Client: How does a nanobody grip a surface that mixes charged side chains and exposed backbone with small hydrophobic patches? That is the problem at this site on a bacterial nucleotide sugar dehydrogenase.

The target sequence is: MGGHCIPIDPFYLTWKAREFGVHTRFIELAGEINRAMPAHIVRRCADALNQHKKSFNGSKILLIGLAYKPNVDDDRESPSYELMDRLTEMGADVSYHDPYVPKIGMTREYAHWAGTPSVAWDQQTISQYDLVLISTWHECLNIQELADWSKFIVDTRNATMSLSPTTRKTKILKA

The starting nanobody is: QVQLQESGGGLVQPGGSLRLSCAASGTTLGLYIMGWYRQAPGKERELVASIWRFDRTYYAESVEGRFTISRDNVKNTLYLQMNSLKPEDTAMYYCRDYTTNSWGQGTQVTVSS

The predicted pose of the binder on its target:
């Protein structure tokens, strides 16, 4: 059986198996983190509201960014919908602002949000909210304006990284 | 675009009632967040009441229990029922659409004896 014309190197096989195992565990860990992220973000929102002696029930929450990634208009499979659902289930009045998604379309998965329009980006609108949650940050938005008009921000995207801590009036909690 | 027109203001004695209307054109308001604001002479414009999706309502403390915000999606009209009016309620009243940042031109309410 001249079947050893190219013998398989034991180190090569061990290296490939080790590399595959590392990739598999990374995929498993990423999946576990993704499943836990909405609950973690909701907990941070509860912490933020608690600093003002508020609960979710009866609080007004503005979610920034409905698109699933920055600077696109695609909201399919966006994690923002899960956050909006969880916050609404806790009793909050949830709105969103997204300049690329001016109105939520009809989908089977999120039919209860269909037709909901984005709220305006201005002081009179944003200052009404007890909490602002940054889920997706679009580059066209002005972070200084958001900070000036908001009472409290939960930032999941480091969008507030450039703000000076000594001059801002709003509190920021990173998630 | 959304155009808003207020009506129903006027002169009323303390303890009296008025009902303000805000007719909207250019869109259907059923899913919009809408509000009533007022501005007294020499003061900043302040939120009086707002109506949110699923008709959940919010009121300033100074008017809670006396004012009622509502809407009629068939007539595309926002309302503010104002009862037990006080001289402090004297102001120009504006309706506002939070989606398009549209304001009406206002209607005057004057409460005096």
């Amino acid at each position: 059986m001249g079947g050893h014309c190219i013998p398989i190197d034991p180190f090569y096989l061990t290296w490939k198996a080790r590399e595959f195992g590392v990739h598999t565990r990374f995929i498993e860990l990423a999946g576990e983190i993704n499943r836990a992220m909405p609950a973690h973000i909701v907990r941070r929102c509860a912490d933020a509201l608690n600093q003002h002696k508020k609960s979710f029930n009866g609080s007004k929450i503005l979610l920034i960014g409905l698109a699933y990634k920055p600077n696109v208009d695609d909201d399919r499979e966006s994690p923002s919908y899960e956050l909006m659902d969880r916050l609404t289930e806790m009793g909050a009045d949830v709105s969103y602002h997204d300049p690329y998604v001016p109105k939520i379309g009809m989908t089977r998965e999120y039919a209860h949000w269909a037709g909901t329009p984005s709220v305006a980006w201005d002081q009179q609108t944003i200052s009404q909210y007890d909490l602002v949650l940054i889920s997706t940050w679009h580059e066209c938005l002005n972070i200084q304006e958001l900070a000036d008009w908001s009472k409290f921000i939960v930032d999941t995207r480091n969008a507030t990284m450039s703000l000076s801590p000594t001059t801002r009036k709003t509190k920021i909690l990173k998630a | 675009q959304v155009q808003l027109q207020e009506s129903g203001g006027g002169l009323v004695q303390p303890g009296g009632s008025l009902r303000l209307s805000c007719a909207a054109s250019g869109t259907t308001l059923g899913l919009y967040i809408m509000g009533w604001y007022r501005q007294a002479p020499g003061k900043e414009r302040e939120l009086v009441a707002s109506i949110w999706r699923f008709d959940r309502t919010y009121y300033a403390e100074s008017v809670e229990g006396r004012f009622t915000i509502s809407r009629d999606n068939v007539k595309n009209t926002l309302y503010l029922q104002m009862n037990s009016l006080k001289p402090e309620d004297t102001a120009m009243y504006y309706c506002r659409d939070y989606t398009t940042n549209s304001w009406g031109q206002g209607t005057q309410v004057t409460v005096s004896s």

Consultant: Any polar group it buries needs a partner to make up for lost water. The structures and binding outcomes here are all computer predictions, not measurements. Each variant is built on and compared with the incumbent, the best design so far.

Client: The binder's L31, in CDR1, rests on target G115. Its Y98, in CDR3, lies against target T125 and Q128 and shares a backbone hydrogen bond with A120. Is L31R with Y98R predicted to improve on the start?

Consultant: No, it is a large predicted step backward, with no reliable binding arrangement. Two flexible, charged side chains may be poor substitutes for nonpolar packing surfaces, though their effects cannot be separated.

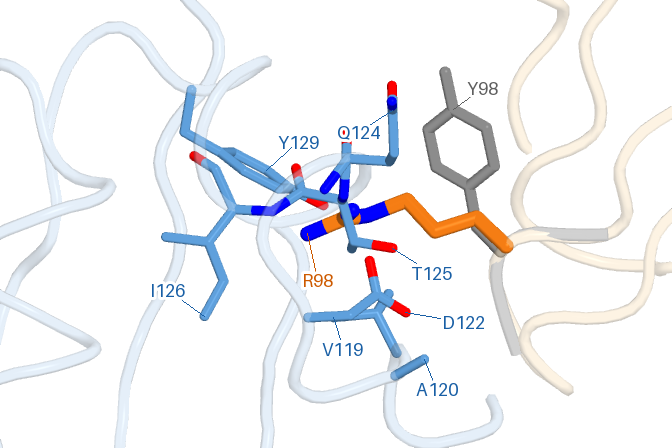
Y98R is laid onto the starting pose near target A120, D122 and T125, with the old side chain gray, the new one orange and target residues blue. Only one of the repeated predictions is pictured each time, with dashes for its possible hydrogen bonds; the text counts only contacts that most of the models share.

Client: In CDR2, R56 forms a salt bridge with target D93 and a hydrogen bond to the G91 backbone. Were the binder to carry R56L and Y98R, how would it fare?

Consultant: Likely far worse than the start, and its placement is uncertain. Leucine cannot form that salt bridge, so this pair may weaken CDR2 and CDR3 at once.

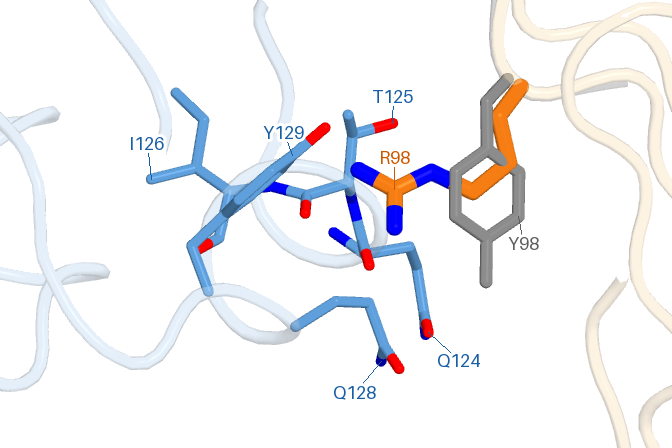
Y98R is laid onto the starting pose near target T125, Q128 and Y129.

Client: The binder's N101 hydrogen-bonds to target D122, near where Y98 meets target A120 and T125. True or false: Y98F with N101Y would boost affinity.

Consultant: True, predicted affinity goes up, and this becomes the incumbent. F98 keeps the old contacts and adds target V119. Y101 lies across target A120, W121 and D122 and bonds to the W121 backbone, while the binder's R53 gains a bond to the backbone of target H112. The broader ring at 101 plausibly helps, but either replacement could carry the gain.

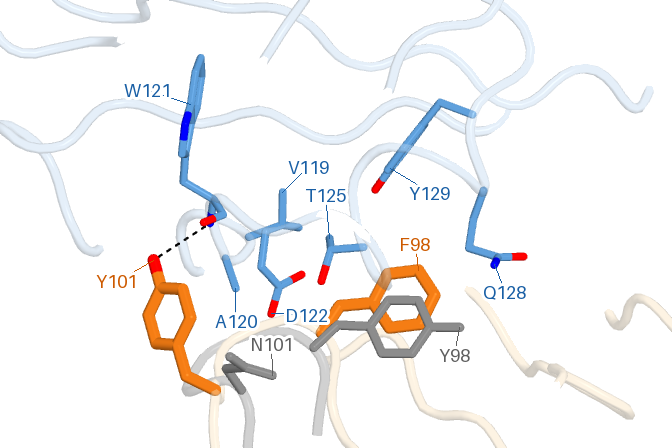
Y98F and N101Y are shown with target V119, A120, W121, D122 and T125.

Client: L31 touches target G115, and F98 now meets target V119, A120, T125 and Q128. Is L31R with F98Y predicted to improve on the incumbent?

Consultant: No, it is predicted to be a big step backward, without a dependable pose. Tyrosine at 98 is compatible with the starting interface, so suspicion leans toward the arginine at 31.

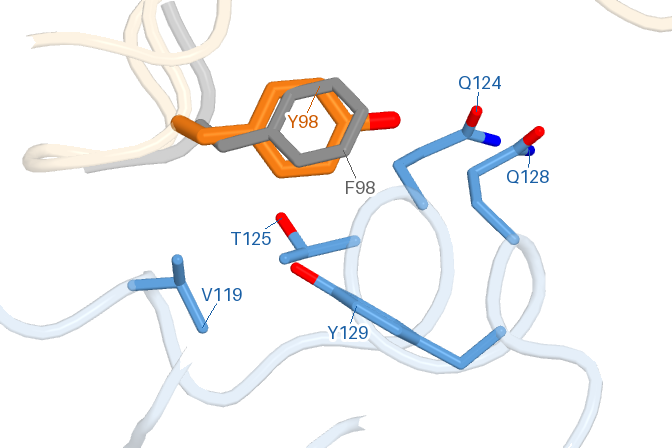
F98Y is laid onto the incumbent's pose beside target V119, T125 and Q128.

Client: The binder's R96 forms a salt bridge with target D122 and a hydrogen bond to T125, which F98 also touches. How would R96Q with F98L fare?

Consultant: Likely much worse, with no trustworthy contacts to read. Glutamine lacks the charge that complements target D122, and leucine lacks a flat ring. Either loss could matter.

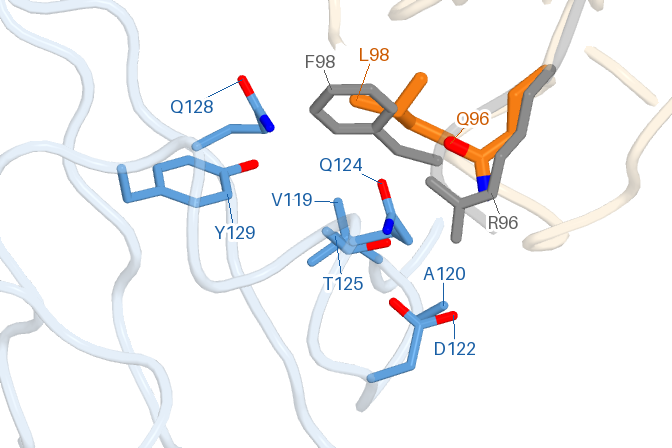
R96Q and F98L are laid onto the incumbent's pose near target D122, T125 and Q128.

Client: The binder's Y58 lies against target K60 and D93, bonding to D93 and the G58 backbone. R96 pairs with target D122, and Y101 covers target A120 through D122. True or false: Y58D, R96N and Y101I would boost affinity.

Consultant: False; predicted affinity falls sharply, and no clear pose emerges. Aspartate at 58 may repel target D93, while the other replacements remove a positive charge and an aromatic ring from CDR3.

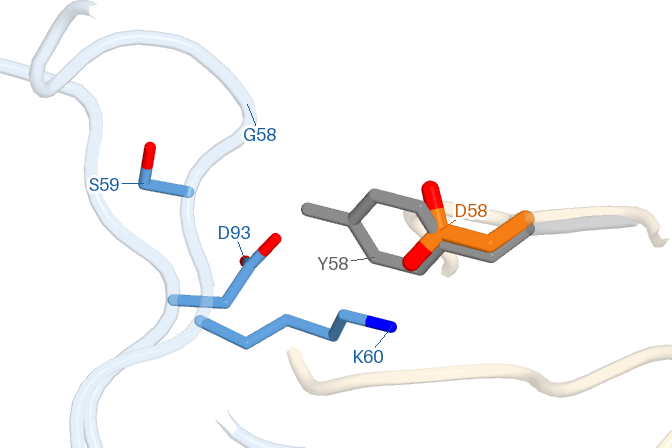
Y58D is laid onto the incumbent's pose near target G58, K60 and D93.

Client: In CDR2, R53 bonds to the backbone of target H112 and leans on W113, while L31 meets target G115. Is L31V with R53L a predicted improvement?

Consultant: No, a large step backward is predicted, with the docking unresolved. A leucine side chain cannot donate a hydrogen bond to exposed backbone, which may explain it, though shortening 31 could contribute.

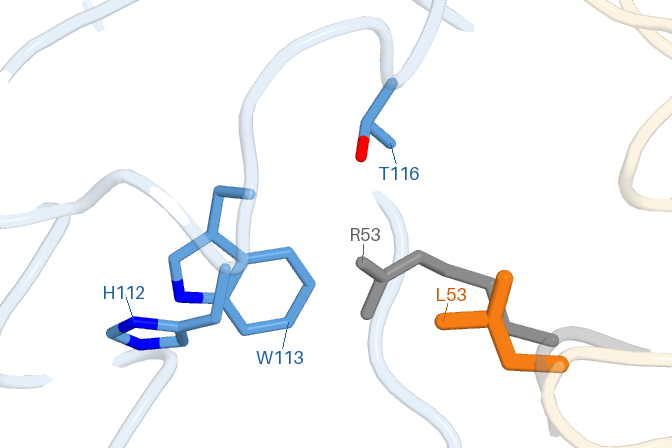
R53L is laid onto the incumbent's pose beside target H112 and W113.

Client: The binder's I33, in CDR1, only grazes target S95, V119 and Y129. Were I33G combined with R53L, at the contact with target H112 and W113, how would the binder fare?

Consultant: Likely far worse, again without a settled placement. The shared R53L is a natural suspect, but glycine may also loosen CDR1.

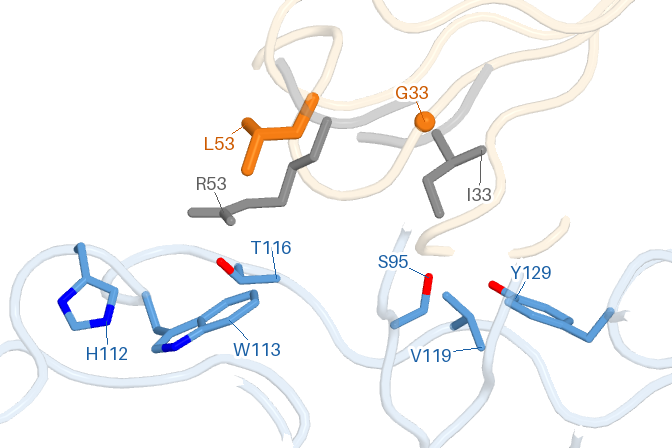
I33G and R53L are laid onto the incumbent's pose near target S95, H112, W113 and V119.

Client: L31 meets target G115, R53 meets target H112 and W113, and Y58 meets target G58, K60 and D93. True or false: L31R, R53G and Y58I would boost affinity.

Consultant: False; computed affinity drops steeply, and no credible arrangement appears. Removing two hydrogen-bonding side chains from CDR2 is a plausible cause, with arginine at 31 a further suspect.

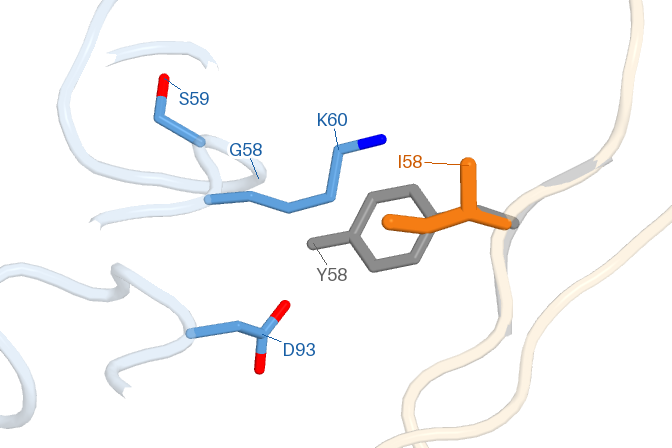
Y58I is laid onto the incumbent's pose near target G58, K60 and D93.

Client: The binder's Y32 and T99 both touch target P117. R56 pairs with target D93 and bonds to N57 and the G91 backbone. Are Y32A, R56H and T99S together predicted to improve on the incumbent?

Consultant: Yes, an improvement is predicted, and all three carry forward. H56 lies against target D93 and hydrogen-bonds to it, S99 still touches target P117, and A32 has no steady contact. Y101 loses its packing against target D122. Apparently a compact hydrogen-bonding ring can stand in for the salt bridge, but the contacts do not explain the gain.

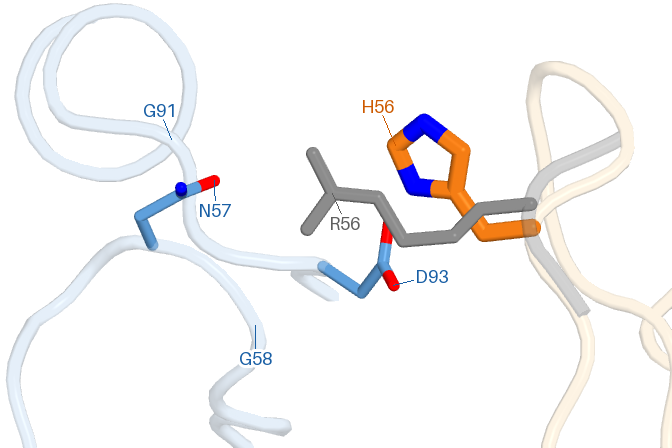
R56H is shown with target N57, G91 and D93.

Client: With L31 on target G115 and S99 on target P117, how would a binder carrying L31V and S99P fare?

Consultant: Likely much worse than the new incumbent, with no reliable pose. Proline restricts the backbone and removes its amide hydrogen, which could disturb the neighboring bond between F98 and target A120.

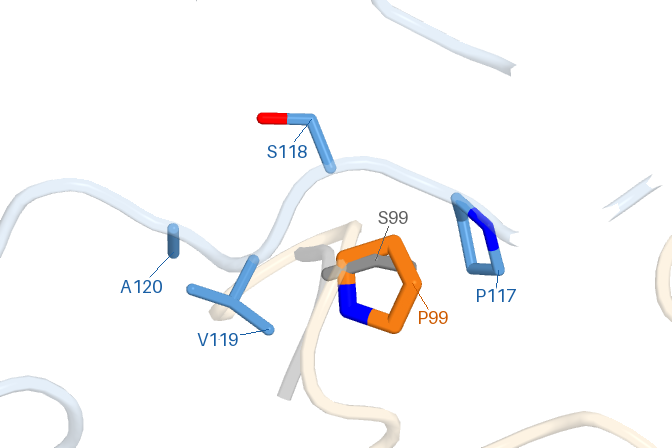
S99P is laid onto the incumbent's pose beside target P117 through A120.

Client: R53 bonds to target H112, H56 bonds to target D93, and S99 touches target P117. True or false: R53Y, H56N and S99T would boost affinity.

Consultant: False; expected affinity goes far down, and the placement is unclear. Earlier incumbents accommodate threonine at 99, so the CDR2 replacements look more responsible. Tyrosine may fail to match arginine's flexible reach, and asparagine offers less packing surface than histidine.

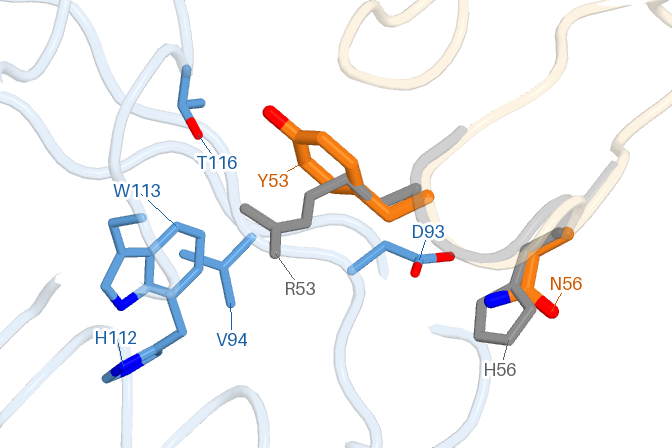
R53Y and H56N are laid onto the incumbent's pose near target D93, H112 and W113.

Client: In CDR2, W52 presses against target K60, D93 and Y129, while F98 meets target A120, T125 and Q128. Is W52L with F98K a predicted improvement?

Consultant: No, it is a major predicted setback, and the binder docks differently. L52 touches target N57, while K98 forms a salt bridge with target D93 and bonds to the G91 backbone. Losing both rings probably undermines the original arrangement, and the new salt bridge does not appear to compensate.

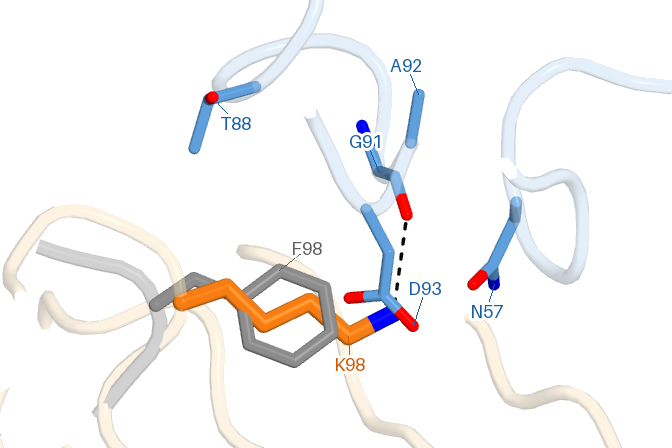
F98K is shown near target G91 and D93, with the old binder laid onto the variant's pose.

Client: L31 touches target G115, Y58 bonds to target G58 and D93, and Y101 covers target A120 and W121. How would L31F, Y58F and Y101E fare?

Consultant: Likely far worse. F31 keeps its contact, and F58 lies against target K60 and D93 without tyrosine's hydrogen bonds. E101 only brushes the surface, and F98 loses target T125. The missing hydroxyl at 58 and ring at 101 may both cost, and glutamate may be unwelcome near target D122.

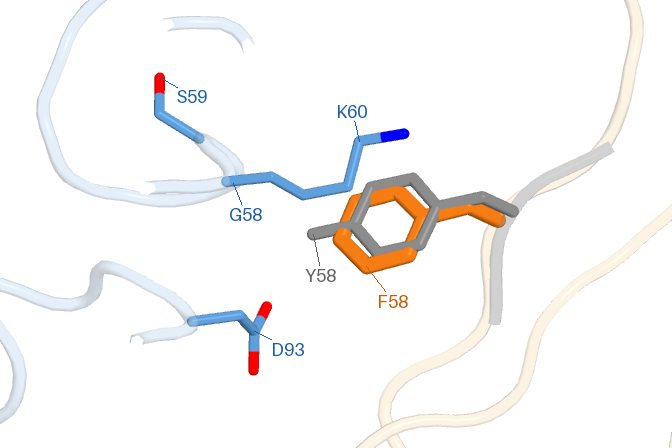
Y58F is shown with target G58, K60 and D93.

Client: R53 engages target H112 and W113, R96 engages target D122 and T125, and F98 rests on target T125 and Q128. True or false: R53F, R96T and F98H would boost affinity.

Consultant: False; modelled affinity falls a long way, with no dependable structure for the complex. Both arginines' polar contacts are probably lost, and histidine is a smaller, more polar ring than phenylalanine.

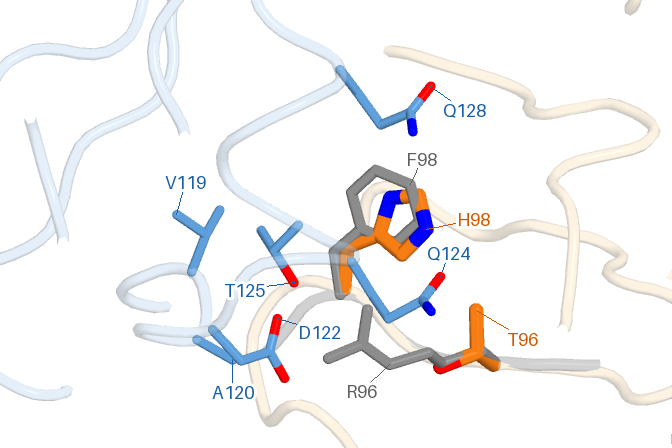
R96T and F98H are laid onto the incumbent's pose near target D122, T125 and Q128.

Client: L31 sits on target G115, F98 on target T125 and Q128, and Y101 on target A120 and W121. Are L31V, F98E and Y101G predicted to improve on the incumbent?

Consultant: No, they are a large predicted step backward. V31 still touches target G115, and E98 keeps the backbone bond to target A120 and bonds to Q128, but G101 hardly makes contact. S99 gains a backbone bond with target A120, and the binder's framework Y37 shifts its hydrogen bond from target Q124 to Q128. The added polar contacts seemingly cannot replace the aromatic packing.

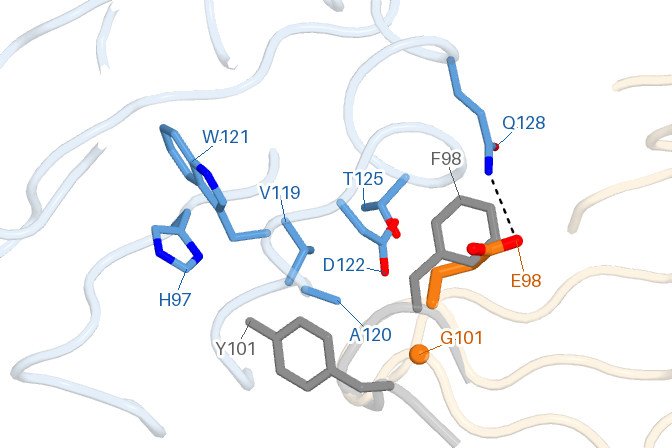
F98E and Y101G are shown with target A120, W121, T125 and Q128.

Client: Which design comes out best overall?

Consultant: The one carrying Y32A, R56H, Y98F, T99S and N101Y. It is predicted to bind far better than the start, with moderate confidence in its interface.

Its sequence is: QVQLQESGGGLVQPGGSLRLSCAASGTTLGLAIMGWYRQAPGKERELVASIWRFDHTYYAESVEGRFTISRDNVKNTLYLQMNSLKPEDTAMYYCRDFSTYSWGQGTQVTVSS

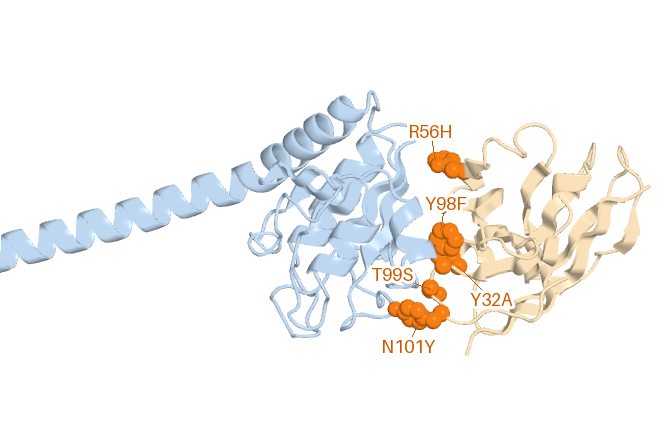
The final complex shows the target in pale blue and the binder in pale orange, with side chains that differ from the start as orange spheres.

Client: What does this target want from a binder?

Consultant: Every variant combines replacements, so individual preferences are inferences. In CDR3, the predictions favor phenylalanine at 98 against target T125 and Q128, with its backbone bonded to target A120, tyrosine at 101 over target A120 and W121, and arginine at 96 opposite target D122. In CDR2, they favor tryptophan at 52 and tyrosine at 58 around target K60 and D93, a hydrogen-bonding partner such as histidine at 56, and arginine at 53 reaching the backbone of target H112. Leucine suits 31, small residues suffice at 32 and 99, and framework Y37 and L47 meet target Q124 and Q128.

The predictions disfavor variants with arginine at 31, charge at 98 or proline at 99, and those that give up the arginines at 53 and 96 or the aromatic rings at 52, 58, 98 and 101.